Scientist: How does a small helical binder grip a surface where greasy side chains lie among charged ones? The target is the type I restriction enzyme HsdR N-terminal domain-containing protein from an unclassified Campylobacter, possibly just one domain of it, and the binder has 63 residues.

Target sequence: MSNKTLNCPIRGELKVKEKAKDDLTFTEEYRRIECVKELLNLGYPKERFDFEKIVWDNLGNSGRNNIRADIVIYDDDKKEKIFLIAEIKRDDVNKKNETIETQLKPPLIKNKATYGIYYDGVENVFLDVGGGLRTRISFCKISKV

Starting binder: MLTPEEKAARRAEVERVAEAYQRVYARQLRRAMKKSGGSAEEYREKLRASRREVERIAEEYLA

Predicted structure:
Amino acid sequence: MSNKTLNCPIRGELKVKEKAKDDLTFTEEYRRIECVKELLNLGYPKERFDFEKIVWDNLGNSGRNNIRADIVIYDDDKKEKIFLIAEIKRDDVNKKNETIETQLKPPLIKNKATYGIYYDGVENVFLDVGGGLRTRISFCKISKV
Amino acid sequence: MLTPEEKAARRAEVERVAEAYQRVYARQLRRAMKKSGGSAEEYREKLRASRREVERIAEEYLA
Repeated sequence: MSNKTLNCPIRGELKVKEKAKDDLTFTEEYRRIECVKELLNLGYPKERFDFEKIVWDNLGNSGRNNIRADIVIYDDDKKEKIFLIAEIKRDDVNKKNETIETQLKPPLIKNKATYGIYYDGVENVFLDVGGGLRTRISFCKISKV
Repeated sequence: MLTPEEKAARRAEVERVAEAYQRVYARQLRRAMKKSGGSAEEYREKLRASRREVERIAEEYLA
């Protein structure tokens, strides 16, 4: 059993590796933590983060068809309204657009979120949902309550 | 305020996303039916229910 761990500024110590089995590529968890650090550095309050949140719960009890967001940031401390959704992936150019269209944009629409991020640490995509699901926007700080 | 052109573009984008989501859902549901042995009628009902829900969400967003 490996003792290698990663430290998330919000979730603390995680029992996951930095590199995949090939020792060359970063793990998805490593990329997720880097995205968390970037968002914190932009000023998003750590108290408004949530992880592995179900952001689209399809009808019925299957659970297999839910969309689970890697990172969400809420609009305020009440955690009732999602402001930003981030999806973390390893770099896969051929599937990047499909992932954005089928896994990121639908929950952005359902939750009326303001911003979306597709984050792979190589070519990140930023969406302004209020502007018609366009790419490339600066992050905006949310007001503290 | 959105212009008429911006509203039309927003609707077209939302409808495209809704259709893409539903296509992926249908594919996933067929795989689940194959593994679980669920009835064809049950899966058709779930597909129709999902389409209604997806359409409701899209219209609520565009409202």

Colleague: Every structure and binding effect here is predicted by computation, not measured. The target offers a nonpolar patch of Trp56, Ile67, Pro106 and Ile109, bordered by Glu98, Glu101, Lys105, Lys110 and a loop carrying Asn58. The binder lays two helices against it. Each round is compared with the best so far, the working design.

Scientist: What happens with S50I and I57V, both in the binder's second helix?

Colleague: The pair is predicted to be deleterious. Originally Ser50 grazes the target's Asn58 and Leu59, while Ile57 rests on its Trp56 and Lys110. The variant has no reliable bound arrangement, so I can't blame either replacement individually.

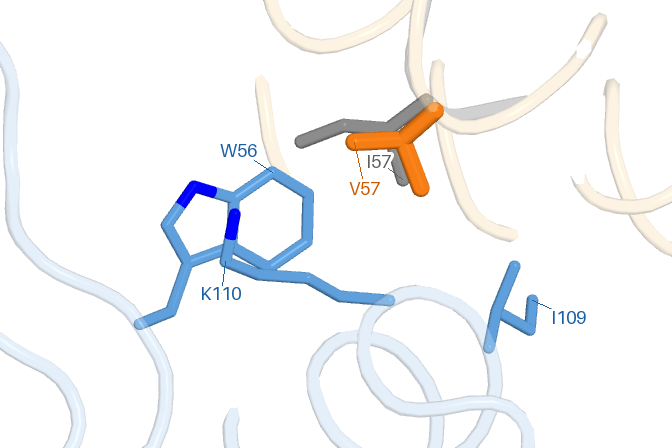
I57V beside target Trp56, Ile109 and Lys110, with the old side chain gray, the new one orange and target residues blue. In every panel, a dashed line is a polar contact in that particular model; only those that persist from model to model count as bonds in the text.

Scientist: And I57V with V24E, in the first helix?

Colleague: This combination is predicted to be beneficial and becomes the working design. The smaller Val57 keeps the target's Trp56 and Lys110 and adds Ile109. Glu24 lies against target Thr102 as valine did, despite the like charge of nearby Glu98. Binder Glu53 trades its contact with target Leu59 for a salt bridge to Lys110, and binder Tyr21 loses a hydrogen bond to Trp56. Neither replacement earns the credit alone.

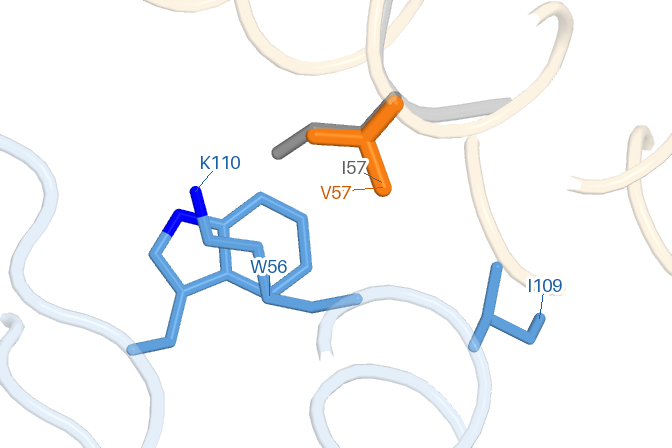
I57V with target Trp56, Ile109 and Lys110.

Scientist: What about Y25H and L29I, along the first helix?

Colleague: They are predicted to be strongly deleterious, leaving no dependable pose. Binder Tyr25 lies against the target's Asn58 and Asn65, whereas Leu29 has no lasting contact. Histidine may cover that loop less well, though isoleucine could also weaken the helix.

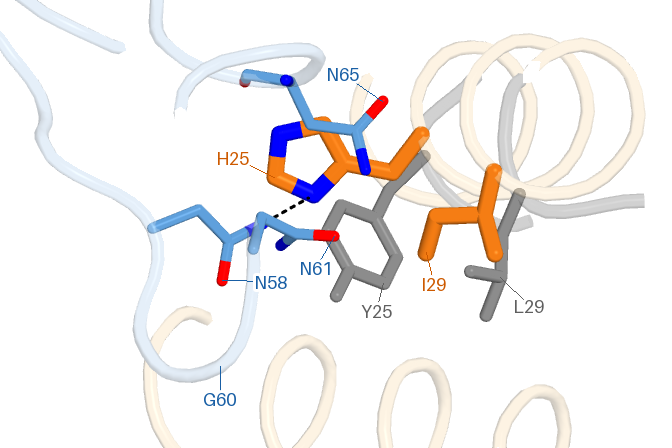
Y25H and L29I with target Asn58, Gly60, Asn61 and Asn65.

Scientist: Suppose the only replacement is V17A.

Colleague: That is predicted to be highly deleterious. Val17, in the first helix, nestles against the target's Lys105, Pro106 and Ile109. With alanine, no convincing complex emerges, probably because a lone methyl group cannot fill that space.

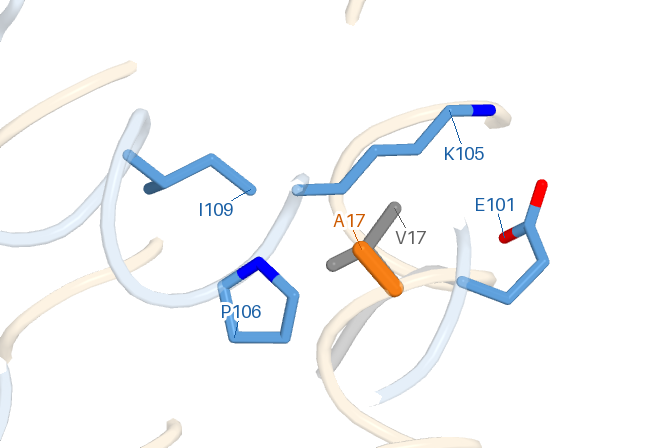
V17A with target Lys105, Pro106 and Ile109.

Scientist: How do E13L and Y61R fare, one in each helix?

Colleague: Together they are predicted to be severely deleterious, and the binder's placement becomes uncertain. Glu13 forms a salt bridge with target Lys105 and touches Leu133. Tyr61 covers target Ile109 and Val129 and hydrogen-bonds to the Val129 backbone. Leucine removes a charge pair and arginine brings charge to a greasy spot, so either could be responsible.

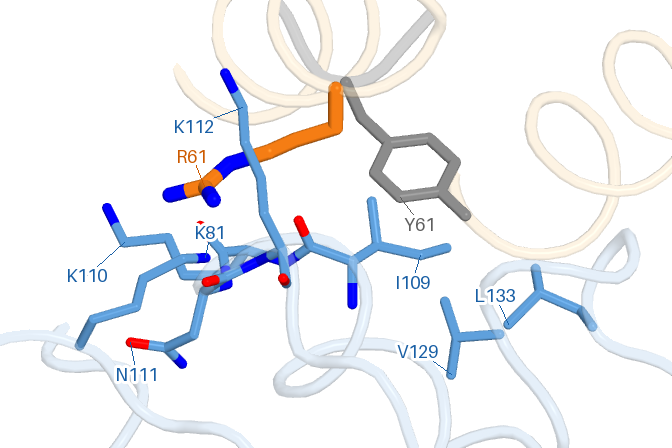
Y61R, laid onto the earlier design's pose, with target Ile109, Lys112, Val129 and Leu133.

Scientist: What does shortening a side chain with E24D do?

Colleague: It is predicted to be neutral, so Glu24 stays. Aspartate likewise touches target Thr102 and sits near Glu98. Binder Tyr21 regains its hydrogen bond to target Trp56, with no clear benefit. Either acid seems acceptable here.

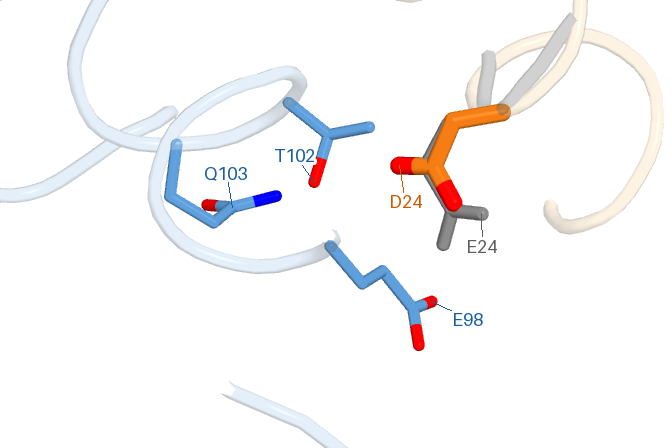
E24D with target Glu98, Thr102 and Gln103.

Scientist: Next, V17T with A20W, a helical turn apart?

Colleague: A strongly deleterious effect is predicted, with no trustworthy pose. Threonine has valine's shape but brings a hydroxyl to where Val17 meets target Pro106 and Ile109. Ala20 only brushes target Glu101 and Thr102, and tryptophan may not fit there. The two effects can't be separated.

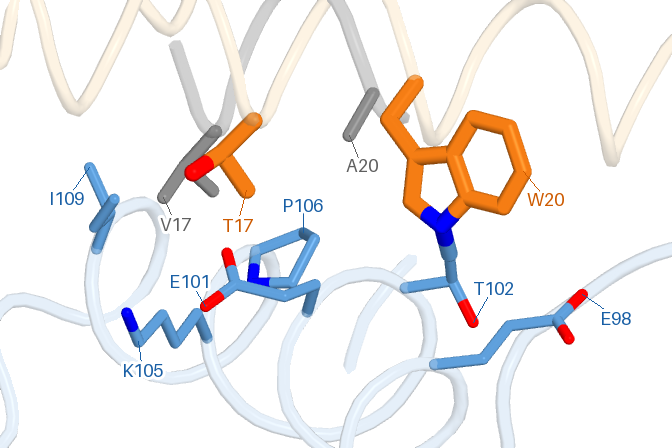
V17T and A20W with target Glu101, Thr102, Lys105, Pro106 and Ile109.

Scientist: And replacing two tyrosines, Y21P and Y61K?

Colleague: That is predicted to be highly deleterious too. Binder Tyr21 sits on the target's Trp56, Ile67 and Pro106 and hydrogen-bonds to Asn58. Proline removes the aromatic ring and tends to break helices, while lysine replaces the ring covering target Ile109 and Val129. No credible complex remains to show which matters more.

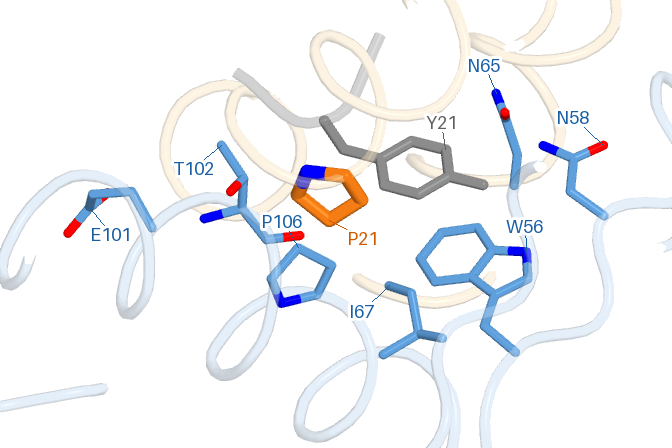
Y21P, laid onto the earlier design's pose, with target Trp56, Asn58, Ile67 and Pro106.

Scientist: What comes of S50H?

Colleague: It is predicted to be strongly beneficial, and His50 joins the working design. Just before this replacement, Ser50 hydrogen-bonds to target Asn58, whereas histidine only skims that residue. The contacts don't explain the gain.

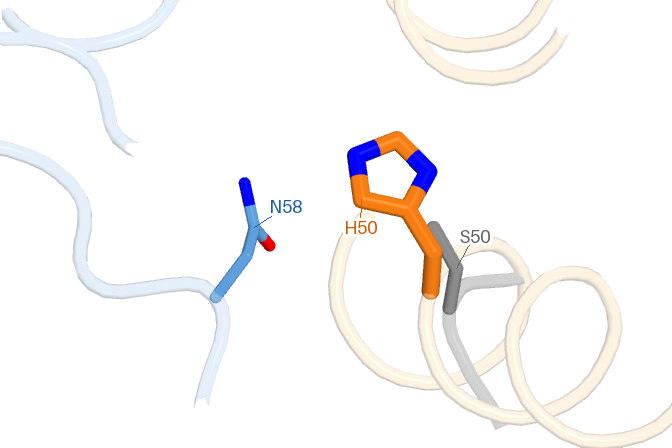
S50H beside target Asn58.

Scientist: How about Y21A together with V57Q?

Colleague: These are predicted to be severely deleterious, and no pose can be trusted. Binder Tyr21 and Val57 both press on target Trp56, from different helices. Alanine removes most of one side chain and glutamine makes the other polar, so the nonpolar center of the interface plausibly suffers from both directions.

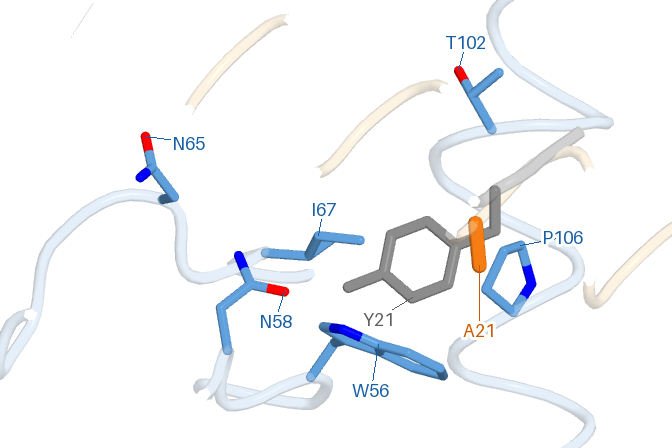
Y21A with target Trp56, Asn58, Ile67 and Pro106.

Scientist: And K46E with Y61F, both in the second helix?

Colleague: The pair is predicted to be beneficial, and both are carried forward. Lys46 hydrogen-bonds to the backbone of target Gly60; Glu46 instead lies against Gly60 and Asn61. Phe61 keeps tyrosine's contacts with target Ile109 and Val129 without the backbone hydrogen bond. That suggests the ring matters more than the hydroxyl, although the gain could come from either replacement.

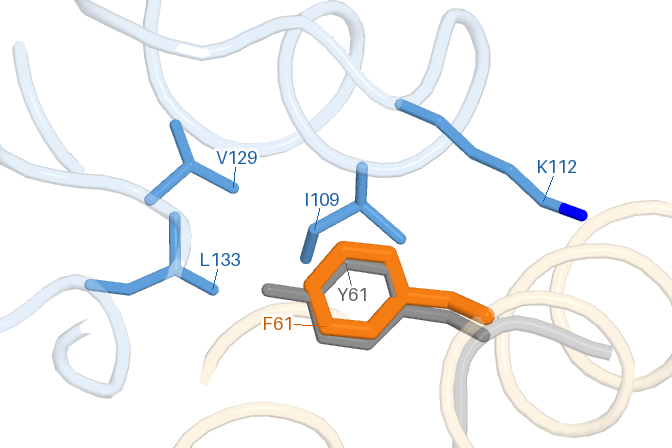
Y61F with target Ile109, Lys112, Val129 and Leu133.

Scientist: What does H50I do?

Colleague: On its own, it is predicted to be highly deleterious. Histidine's light touch on target Asn58 gives way to no reliable pose at all. Isoleucine here also features in the first round's loss, so a branched, greasy side chain may suit this polar loop poorly.

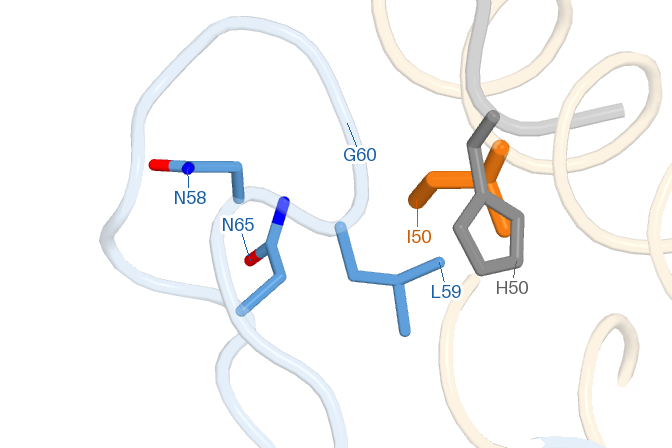
H50I with target Asn58, Leu59, Gly60 and Asn65.

Scientist: What about E13M plus Y25W?

Colleague: The prediction is strongly deleterious. Met13 still touches target Leu133 and avoids the like charge of Glu101, but gives up the salt bridge to Lys105. Trp25 keeps target Asn65 and loses Asn58. Binder Val14 also leaves target Ile109, and Glu46 leaves Gly60. Both replacements shed contacts, so neither can be singled out.

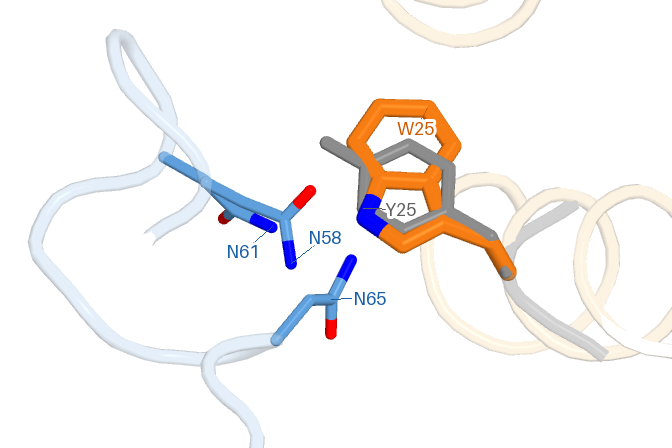
Y25W with target Asn58, Asn61 and Asn65.

Scientist: And Y21M by itself?

Colleague: It is predicted to be severely deleterious. Methionine still reaches the target's Trp56 and Pro106, but loses Ile67 and the hydrogen bond to Asn58. Binder Tyr25, Glu46 and Glu53 also lose contacts, though Gln28 picks up target Asn65. Being nonpolar seems insufficient here: tyrosine's flat ring and hydroxyl may hold the surrounding interface in place.

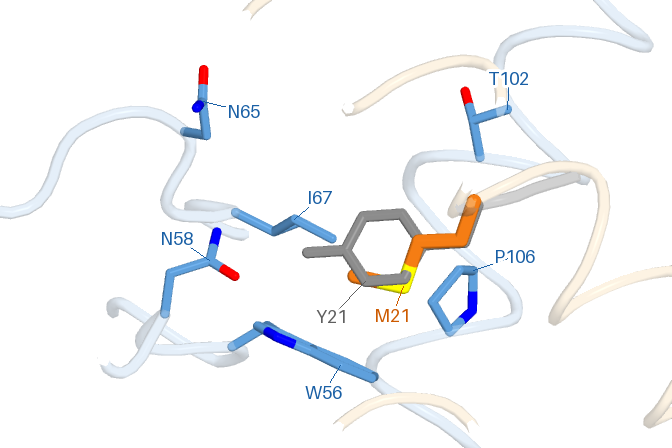
Y21M with target Trp56, Asn58, Ile67 and Pro106.

Scientist: What follows from V54Q and E60I, in the second helix?

Colleague: They are predicted to be highly deleterious, and the binder shifts on the target. Val54 rests on target Trp56, while Gln54 finds no stable partner. Glu60 forms a salt bridge with target Lys112, while Ile60 merely grazes Thr102. Binder Val14 loses Ile109 as well. Either the lost nonpolar contact or the lost charge pair could drive the shift.

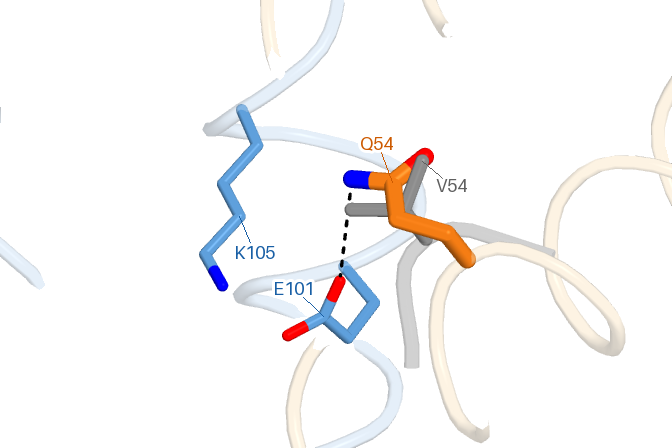
V54Q, with the old binder laid onto the new pose, and target Glu101 and Lys105.

Scientist: Does A49L, in the same helix, change anything?

Colleague: Its effect is predicted to be neutral, and Ala49 stays. Neither side chain keeps a consistent contact with the target, so the extra bulk apparently has nothing to act on.

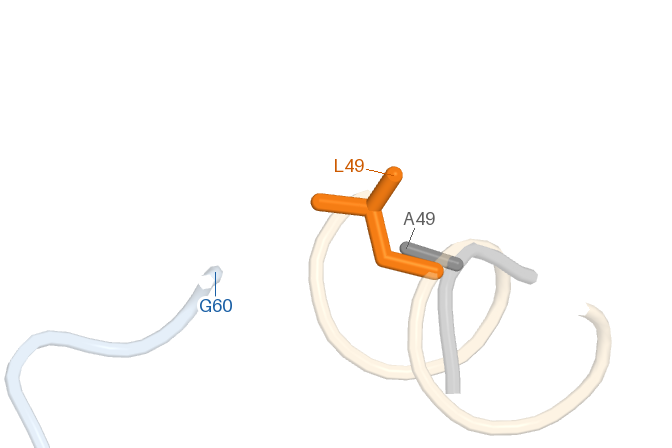
A49L with target Gly60.

Scientist: How does E60M fare?

Colleague: This single replacement is predicted to be strongly deleterious. Glu60 both lies along target Lys112 and pairs with its charge; methionine hardly reaches it, and binder Glu46 loses target Gly60. With isoleucine also part of an earlier loss, the negative charge appears to be what this position needs.

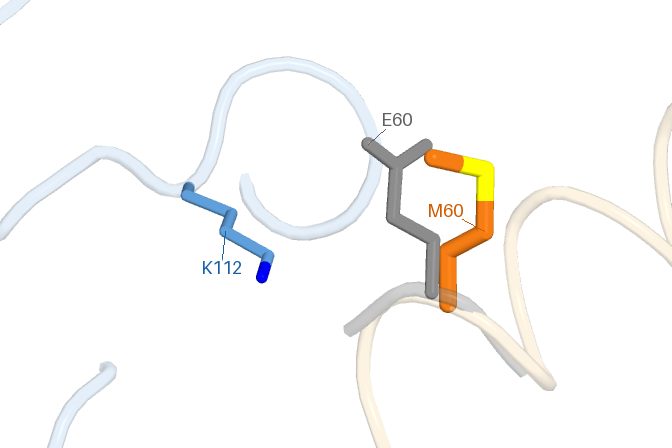
E60M beside target Lys112.

Scientist: And V17H with H50Q?

Colleague: That combination is predicted to be severely deleterious, without a dependable complex. Histidine brings a larger, polar ring to Val17's place against target Lys105, Pro106 and Ile109. Glutamine replaces the favorable His50 near target Asn58. Both are plausible causes.

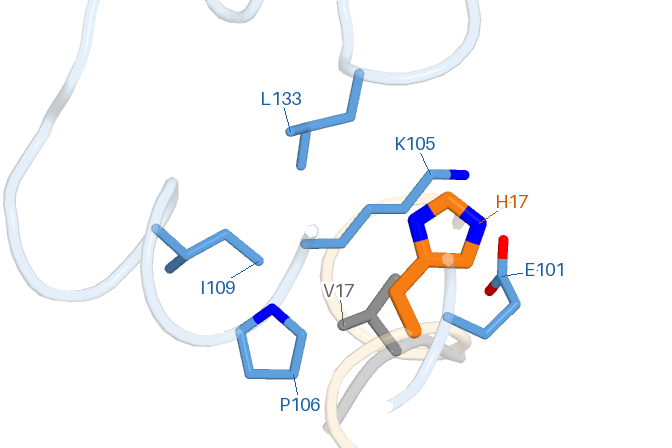
V17H, laid onto the earlier design's pose, with target Lys105, Pro106 and Ile109.

Scientist: Which design comes out best overall?

Colleague: The one carrying V24E, K46E, S50H, I57V and Y61F. It is predicted to bind far better than the starting binder, with a confidently modelled interface.

Final binder: MLTPEEKAARRAEVERVAEAYQREYARQLRRAMKKSGGSAEEYREELRAHRREVERVAEEFLA

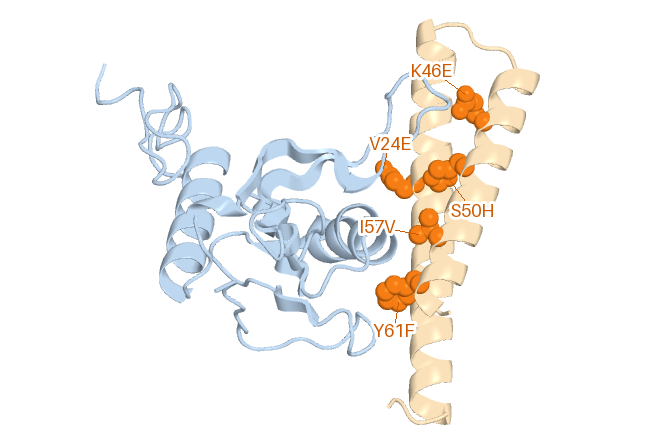
The whole final complex, with the target pale blue, the binder pale orange and side chains that differ from the start as orange spheres.

Scientist: So what does this target want from a binder?

Colleague: The predictions favor a closely fitted nonpolar center. Binder Val17 sits against the target's Pro106 and Ile109, and Tyr21 spans Trp56, Ile67 and Pro106 while hydrogen-bonding to Asn58. Val54 and Val57 add compact cover on Trp56, and an aromatic ring at binder position 61 covers Ile109 and Val129. The evidence is firmest for Val17 and Tyr21, each replaced alone.

Around that center, they favor acids facing the target's lysines: most clearly Glu60 with Lys112, but also Glu13 with Lys105 and Glu53 with Lys110. Binder Arg16 and Arg27 pair with target Glu101 and Glu98, though neither is tested. Beside target Asn58, His50 is preferred for reasons the contacts leave unclear, and Tyr25 seems worth keeping. Binder position 24 accepts either acid, and position 49 tolerates alanine or leucine.

The predictions argue against shrinking Val17, giving up Tyr21, putting isoleucine at position 50 or making Glu60 nonpolar. Less certainly, since those replacements come in pairs, they also disfavor polar or charged side chains in the nonpolar center.